# A minibinder against the flavin prenyltransferase UbiX

The target is the flavin prenyltransferase UbiX from Eubacteriales. Its binding site is formed mostly by helices and loops.

Target sequence: MRIILGITGASGAVYGITLLEQLKLSGIETHLILSPWAAKTIALETRWTPEQVMALASYSYTANDLAAPVASGSFMHQGMVIAPCSMKTLASIAWGYSDNLITRAADVTIKERRPLILMIRETPLSAIHLENMLKLARLGVIIMPPVPSFYQHPETIEDLVLQTTGRVLDLLGIENSLVKRWGGTR

The starting minibinder has 88 residues: GSSRGAGRKEGMTPEEQRRSDAKLLVQFVEELDATIANARRIAREAEEAAESDGERFERLLAHLQHTVEIVVDLAELIVEYIEAVRAR

Here is the predicted structure of the unmutated complex.
């Protein structure tokens, strides 16, 4: 199983890194693209270097590598996630500006009718943000802000991040134990 | 060999830190250059559309504005990163 992961935005790289770690633990072939802003945030605000994060993936690319296989419709994969997804990246995808590898791979994912999940981390939302999200939702793109669920009794920031990660894995059809299941065998 | 853990290590030498910073700065500048090249391409397309296709011209101006805003943001990112490196 192949998953493309884009990490964008300055804040919230932990969502992308945690998802990458969980995909690796599940034995998933990952193709990682880091934006410059994600690379800066990782270098300055986390215990990771961008090189170490890239080493977690099966394959990794910089956002200017438009010759990469993930830019092609013939590259078979089972889903793409952008976590976190910046408002600039959202707008680019909504309007078809496929000028970097993240937005190019997203555009191809939509055209090939493969799952695309955008983890939106912005509040408050403007009407422009909402219009862009609606446009993509009408194309079948999953808009998934990391809204906490308290019924699972989270005690740490890591608990909230894992809860969100588990929901993303569910949307990709990847088996996991990160999310409490409704309708279990009881 | 030896296992290197995930995550940044406190044992990074000054030379290793400088090499990591330099590599990242090169990558940021390469991204800036690619974005400027894209802006140039869009501007040339807008010039071609200017007399014959007003709707296309307006779409290309919006695209160019978006691309140039990214150029500005990348320049700011590079300056901010250099400032952080110099403050180490």
């Amino acid at each position: 199983m192949r998953i493309i992961l884009g990490i964008t935005g300055a804040s919230g790289a932990v969502y992308g890194i945690t998802l990458l770690e969980q995909l690796k633990l599940s034995g998933i072939e990952t193709h990682l693209i880091l934006s410059p802003w994600a690379a800066k945030t990782i270098a300055l605000e986390t215990r990771w270097t961008p090189e170490q994060v890239m080493a977690l993936a099966s394959y990794s690319y910089t956002a200017n590598d438009l010759a990469a296989p993930v830019a092609s419709g013939s590259f078979m994969h089972q889903g793409m996630v952008i976590a976190p997804c910046s408002m600039k990246t959202l707008a680019s995808i909504a309007w078809g500006y496929s000028d970097n590898l993240i937005t190019r791979a997203a555009d191809v994912t939509i055209k090939e009718r493969r799952p695309l999940i955008l983890m939106i981390r912005e509040t408050p939302l403007s009407a422009i943000h909402l219009e862009n999200m609606l446009k993509l939702a009408r194309l079948g793109v999953i808009i998934m802000p990391p809204v906490p669920s308290f019924y699972q009794h989270p005690e740490t920031i890591e608990d909230l991040v894992l809860q969100t990660t588990g929901r993303v894995l569910d949307l990709l059809g990847i088996e996991n134990s990160l999310v409490k299941r409704w309708g279990g065998t009881r | 060999g030896s296992s290197r853990g995930a995550g940044r290590k406190e044992g990074m030498t000054p030379e290793e830190q400088r090499r990591s910073d330099a590599k990242l700065l090169v990558q940021f500048v390469e991204e800036l250059d690619a974005t400027i090249a894209n802006a140039r391409r869009i501007a040339r397309e807008a010039e071609e559309a200017a007399e014959s296709d007003g709707e296309r011209f307006e779409r290309l101006l919006a695209h160019l504005q978006h691309t140039v805003e990214i150029v500005v943001d990348l320049a700011e990112l590079i300056v901010e990163y250099i400032e952080a490196v110099r403050a180490r």

Binder helix 1 lies against target Pro36, Pro50 and Asn64, while helix 2 runs from target Tyr97 past Trp37 to Leu44. The binder's N-terminal loop approaches target Arg47 and Gln52. All structures and outcomes described here are model predictions, and none comes from an experiment. Each step is made on, and compared with, the best design so far.

## Helix 2 and the N-terminal loop

Step 1 is L77R, and computed binding goes down sharply. Binder Leu77 rests against target Pro36, Trp37 and Lys40. With arginine, the complex cannot be modelled reliably, perhaps because a long, positive side chain fits poorly beside two rings and a lysine.

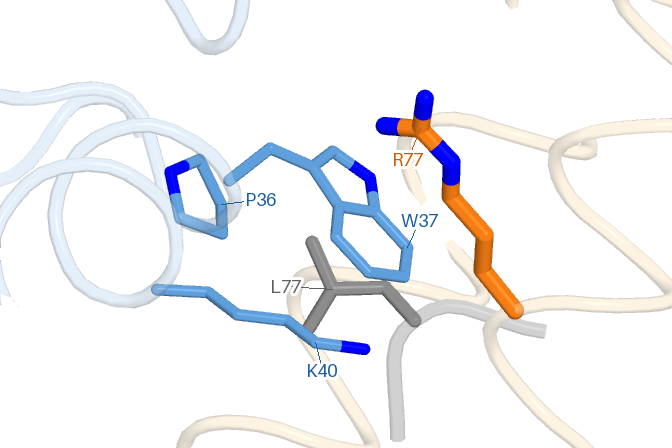
L77R, with the old side chain in gray, the new one in orange, and target Pro36, Trp37 and Lys40 in blue. The close-ups each come from a single predicted structure, whose polar contacts are dashed; a bond that most other predictions lack is treated as absent in the text.

Step 2, R8A, leaves computed binding about level. In the binder loop, Arg8 leans on target Arg47 and Trp48 and makes a backbone hydrogen bond to Gln52. Alanine only grazes the first two, suggesting that these contacts contribute little. Arg8 stays.

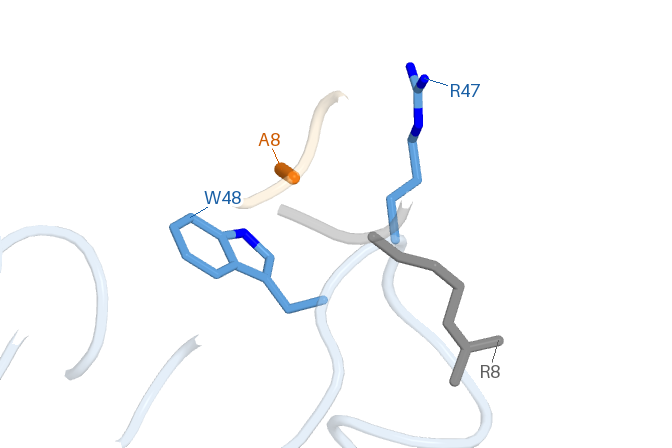
R8A beside target Arg47 and Trp48, with the old binder laid onto the new pose.

With H66F in step 3, computed binding drops steeply. His66, on binder helix 2, hydrogen-bonds to target Ser92 and sits against Tyr97. Phenylalanine cannot make that bond, but the variant has no dependable placement, so the cause is uncertain.

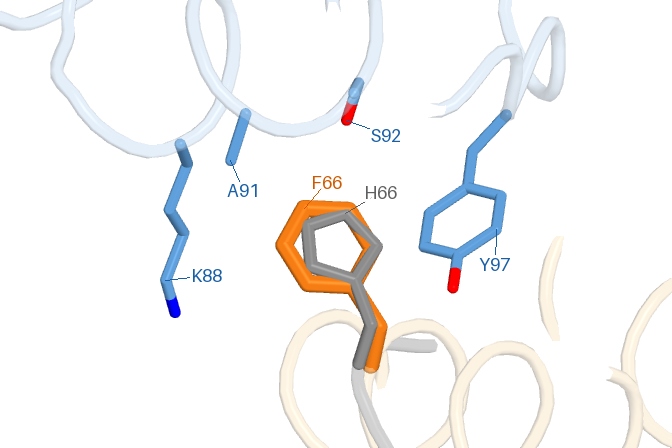
H66F with target Lys88, Ala91, Ser92 and Tyr97.

## The two helices around target Pro36

Step 4 introduces Q27Y, and computed binding goes up sharply. On binder helix 1, Gln27 merely brushes target Thr62. Tyrosine lies against target Ser35, Pro36 and Thr62 and hydrogen-bonds to the backbone of Leu34 and Ala63. Its ring probably fills unused space while its hydroxyl anchors it.

Elsewhere, binder Arg41 gains a salt bridge to target Asp99 as binder Asn38 loses its hydrogen bond there, and binder Phe28 parts from target Ala39. Q27Y is carried forward.

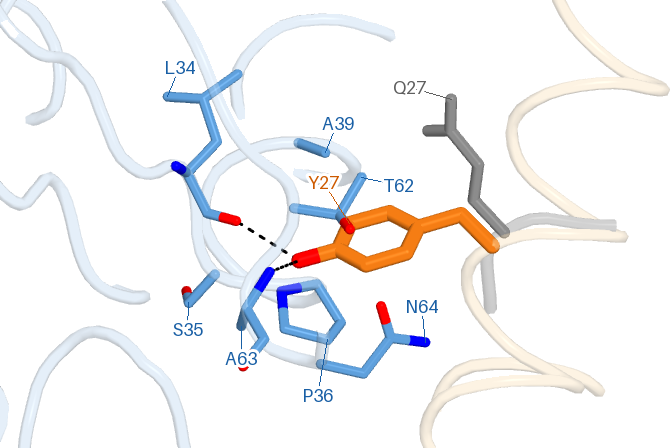
Q27Y among target Leu34, Ser35, Pro36, Thr62 and Ala63.

Step 5 pairs Y27W with E31D, and computed binding goes down. Tryptophan still covers target Ser35 and Thr62 but makes neither of tyrosine's hydrogen bonds. The shorter binder Asp31 also lacks the bond from Glu31 to the backbone of target Asn64. Either loss could matter, and a new salt bridge between binder Lys23 and target Glu51 apparently does not compensate.

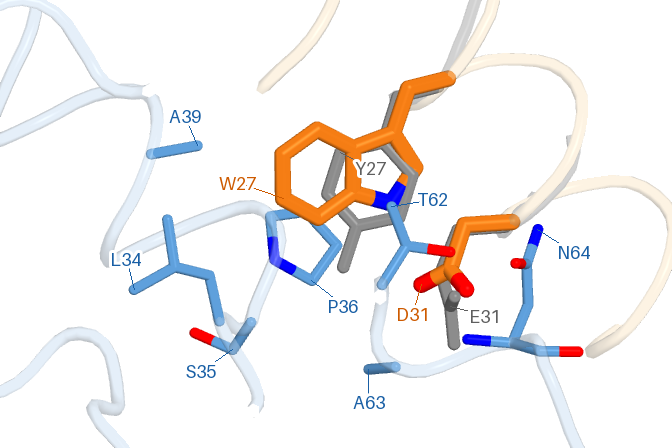
Y27W and E31D near target Leu34, Pro36, Thr62 and Asn64.

L77D, in step 6, sends computed binding far down. Aspartate gains a hydrogen bond to target Trp37 and a salt bridge to Lys40, but gives up leucine's contact with Pro36. Binder Asp73 also loses contact with target Trp37. The new polar bonds probably cannot repay the lost nonpolar contact and the cost of stripping water from a carboxylate.

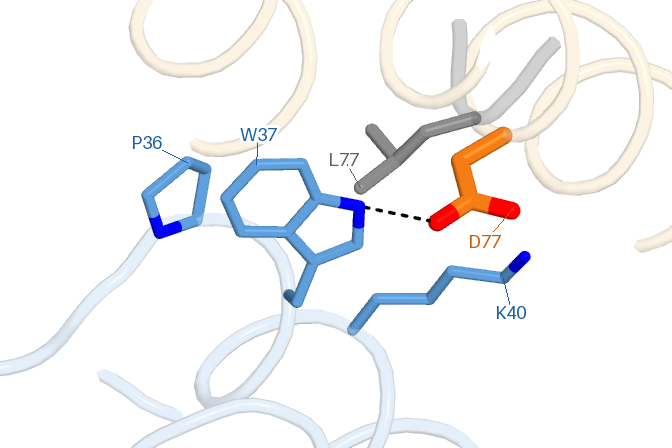
L77D beside target Pro36, Trp37 and Lys40.

After E31S in step 7, computed binding goes up. Binder Glu31 stretches across target Pro36, Ala63 and Asn64, bonding to the backbone of Asn64. Serine makes just a hydrogen bond to that asparagine. A small, neutral side chain may satisfy this partner without bringing a charge into the interface. E31S joins Q27Y in the best design so far.

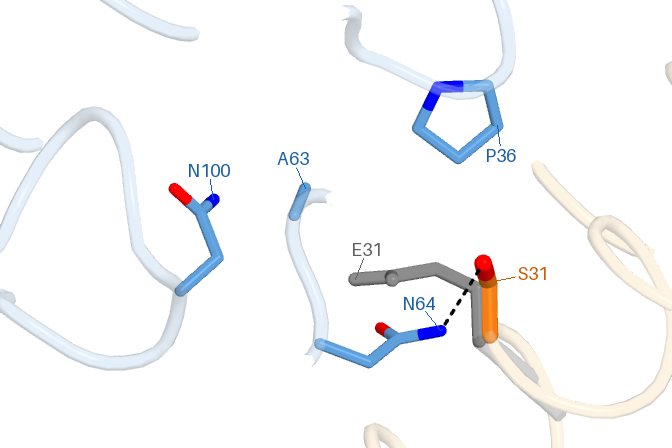
E31S with target Pro36, Ala63, Asn64 and Asn100.

Step 8 tries L77W, and computed binding falls heavily. Tryptophan reaches target Trp37 and Lys40 but, like aspartate, misses Pro36, and binder Ala84 separates from target Leu44. Taken with the two charged variants, this suggests that the position needs leucine's size and shape as well as its nonpolar character.

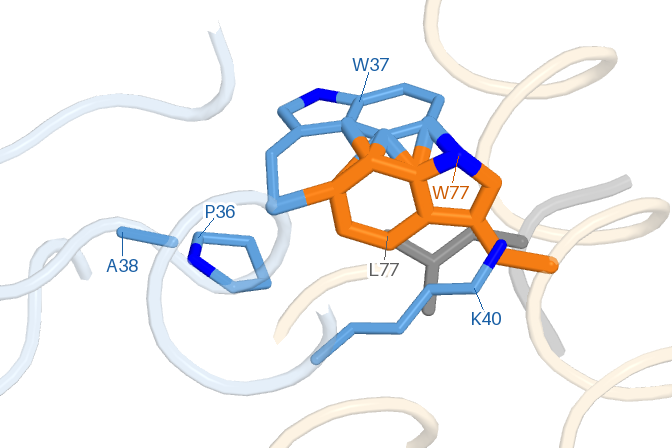
L77W against target Pro36, Trp37, Ala38 and Lys40.

## The loop and the contacts near target Asp99

Step 9, R8Y, makes no appreciable difference to computed binding. Binder Arg8 touches target Arg47 and bonds through the backbone to Gln52, whereas tyrosine finds no lasting partner. The arginine again appears dispensable, though it is retained.

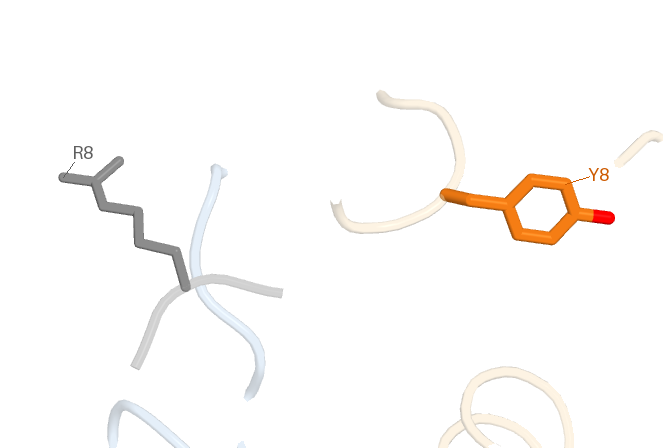
R8Y, with the old binder superimposed on the new pose.

Step 10 combines H63L and L74T on helix 2, and computed binding goes down a long way. Leucine keeps the contact of binder His63 with target Tyr97 but cannot hydrogen-bond to Asp99, which also loses its salt bridge with binder Arg41. The smaller, more polar threonine loses the hold of binder Leu74 on target Pro36 and Trp37. This step alone cannot divide the cost between them.

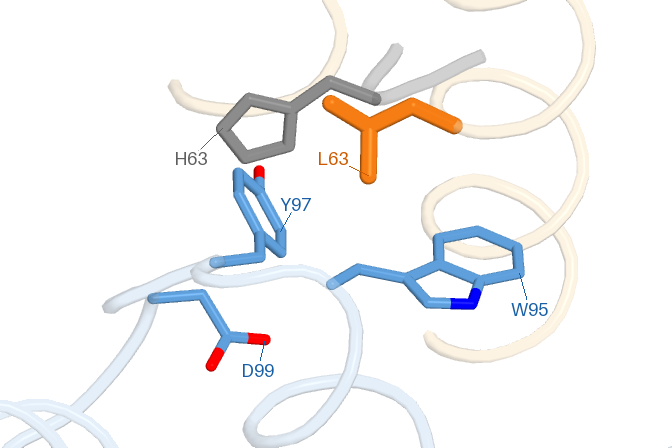
H63L near target Trp95, Tyr97 and Asp99.

With G7S in step 11, computed binding holds roughly steady. Binder Gly7 makes a backbone hydrogen bond to target Gln52, and serine has no persistent contact, so that bond seems to matter little. Glycine stays.

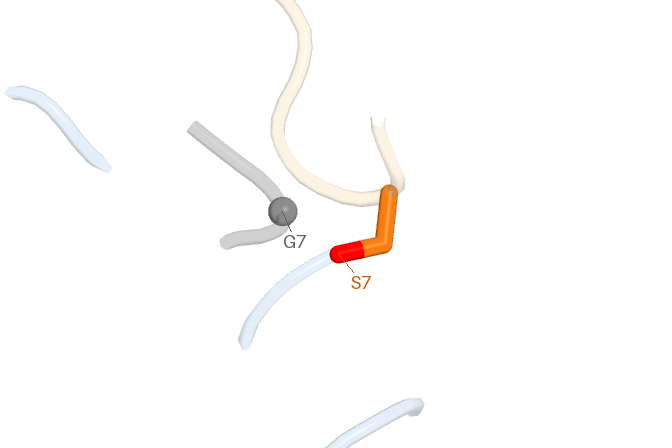
G7S, with the old binder overlaid on the new pose.

Step 12 is K9R, and computed binding is essentially unchanged. Both binder side chains touch target Thr49 and hydrogen-bond to the backbone of Ala43. Arginine adds a bond between its own backbone and that of target Arg47, without evident benefit, and is not adopted.

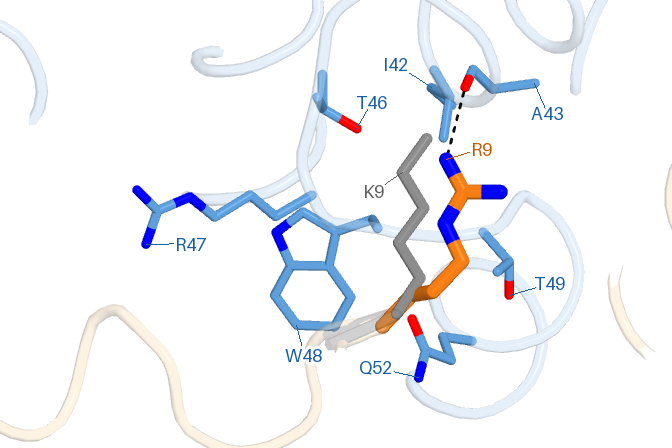
K9R among target Ala43, Arg47 and Thr49.

Step 13 makes H63M, and computed binding goes down. Like leucine earlier, methionine preserves contact with target Tyr97, while target Asp99 loses both its hydrogen bond and its salt bridge with binder Arg41. The shared pattern suggests that histidine supports a small polar network that nonpolar side chains cannot maintain.

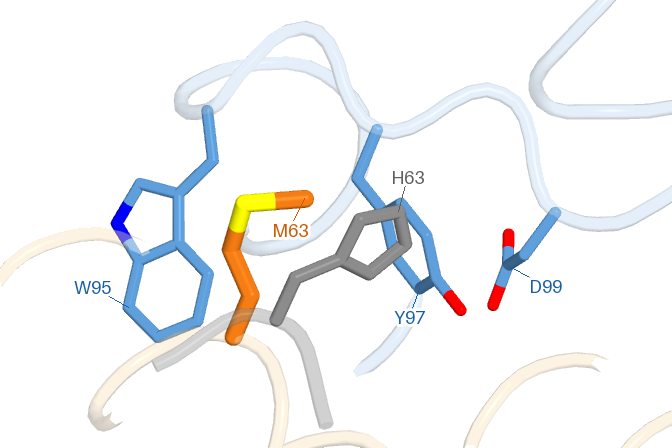
H63M beside target Trp95, Tyr97 and Asp99.

R4K, in step 14, leaves computed binding much as it was. Arg4, in the binder loop, forms a salt bridge with target Glu158. Lysine keeps the charge but no stable contact, so this probably exposed ion pair seems to add little. The change is set aside.

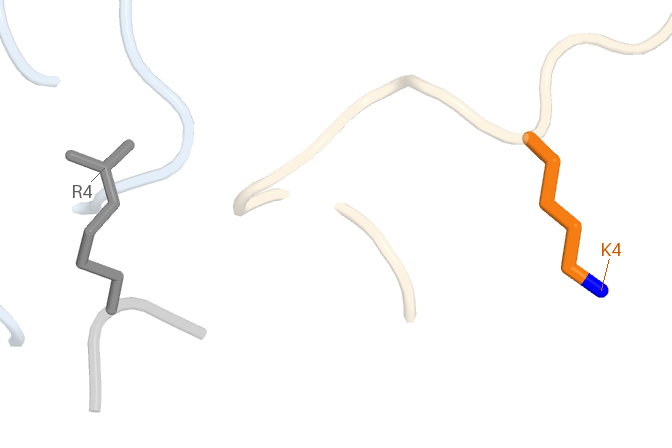
R4K, with the old binder aligned to the new pose.

## Along the face of helix 2

Step 15 joins R4S with Y81F, and computed binding stays about the same. Binder Ser4 loses the bridge to target Glu158 and only skims Glu21 and Trp48. Binder Phe81 meets target Leu44 as tyrosine does, suggesting that the ring suffices without the hydroxyl. Neither change is kept.

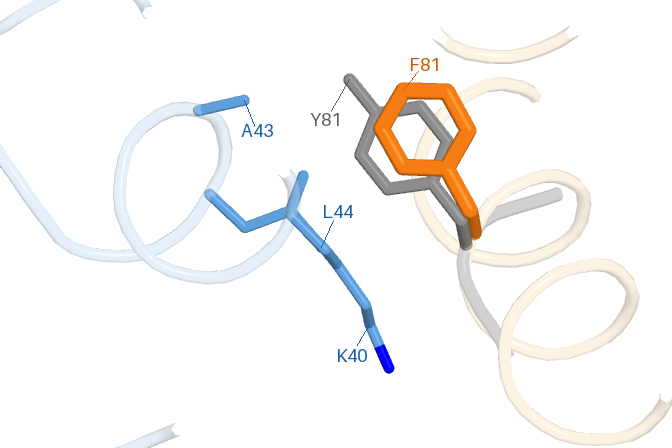
Y81F with target Lys40, Ala43 and Leu44.

In step 16, H66F comes with I70T, and computed binding goes up. Binder Phe66 gives up histidine's hydrogen bond to target Ser92 but spreads across Lys88, Ser92 and Tyr97. One helical turn away, binder Thr70 keeps isoleucine's contact with target Lys88 and adds a hydrogen bond to it.

Why does phenylalanine fare differently than in step 3? The smaller threonine may make room for the ring or make up for the lost polar bond. However, the binder now also carries Tyr27 and Ser31, and I70T is not tested alone, so the gain belongs to the pair. Both are carried forward.

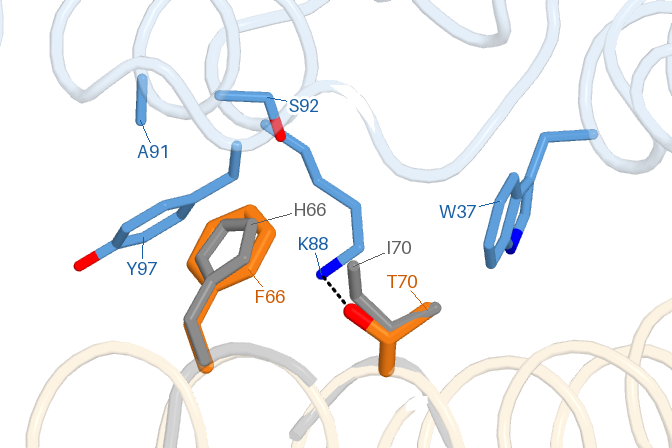
H66F and I70T with target Trp37, Lys88, Ser92 and Tyr97.

Step 17 tests L74Q, which brings computed binding down. Binder Leu74 nestles against target Pro36 and Trp37, whereas glutamine hardly reaches the proline. As with threonine, a polar side chain seems a poor match for these rings, and leucine stays.

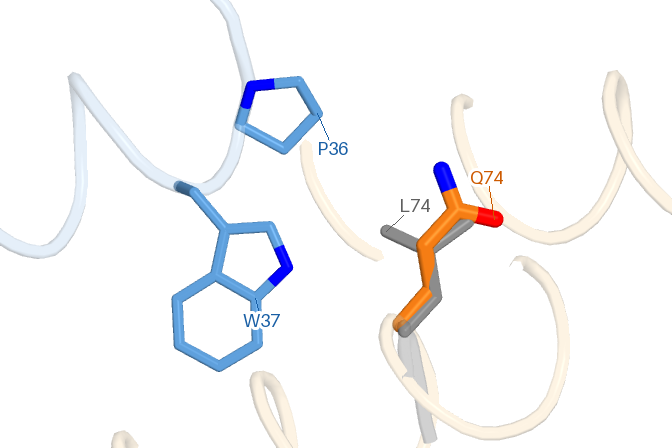
L74Q beside target Pro36 and Trp37.

## The interface as a whole

The best design overall comes from step 16 and carries Q27Y, E31S, H66F and I70T. Its computed binding is far above that of the start, and its interface is predicted with confidence.

Final sequence: GSSRGAGRKEGMTPEEQRRSDAKLLVYFVESLDATIANARRIAREAEEAAESDGERFERLLAHLQFTVETVVDLAELIVEYIEAVRAR

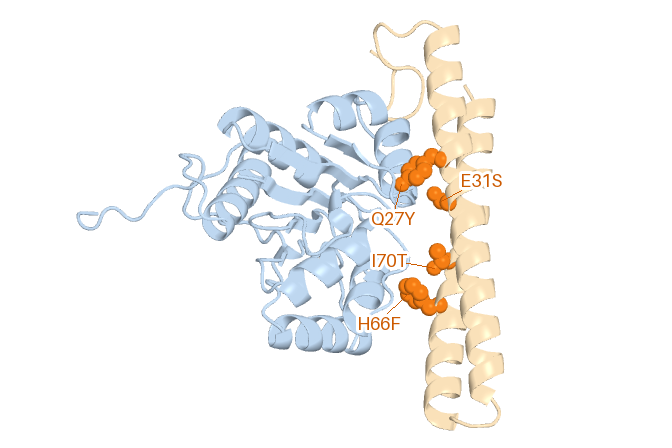
The final complex, with the target in pale blue, the binder in pale orange, and side chains that differ from the start as orange spheres.

The predictions favor a binder that surrounds target Pro36 and Trp37 with well-fitted nonpolar surface, including leucines at binder positions 74 and 77. On helix 1, they favor tyrosine at 27, which combines ring contact with hydrogen bonds to the target backbone, and a small, neutral serine at 31 facing target Asn64. On helix 2, they favor histidine at 63 for target Asp99, and Phe66 together with Thr70 beside target Lys88.

The changes to avoid are charge or extra bulk at binder position 77, polar side chains at 74, nonpolar ones at 63, and the pairing of Trp27 with Asp31. Phe66 is disfavored when placed alone in the starting design. The loop changes at positions 4, 7, 8 and 9 scarcely move computed binding, so the two helices appear to carry this interface.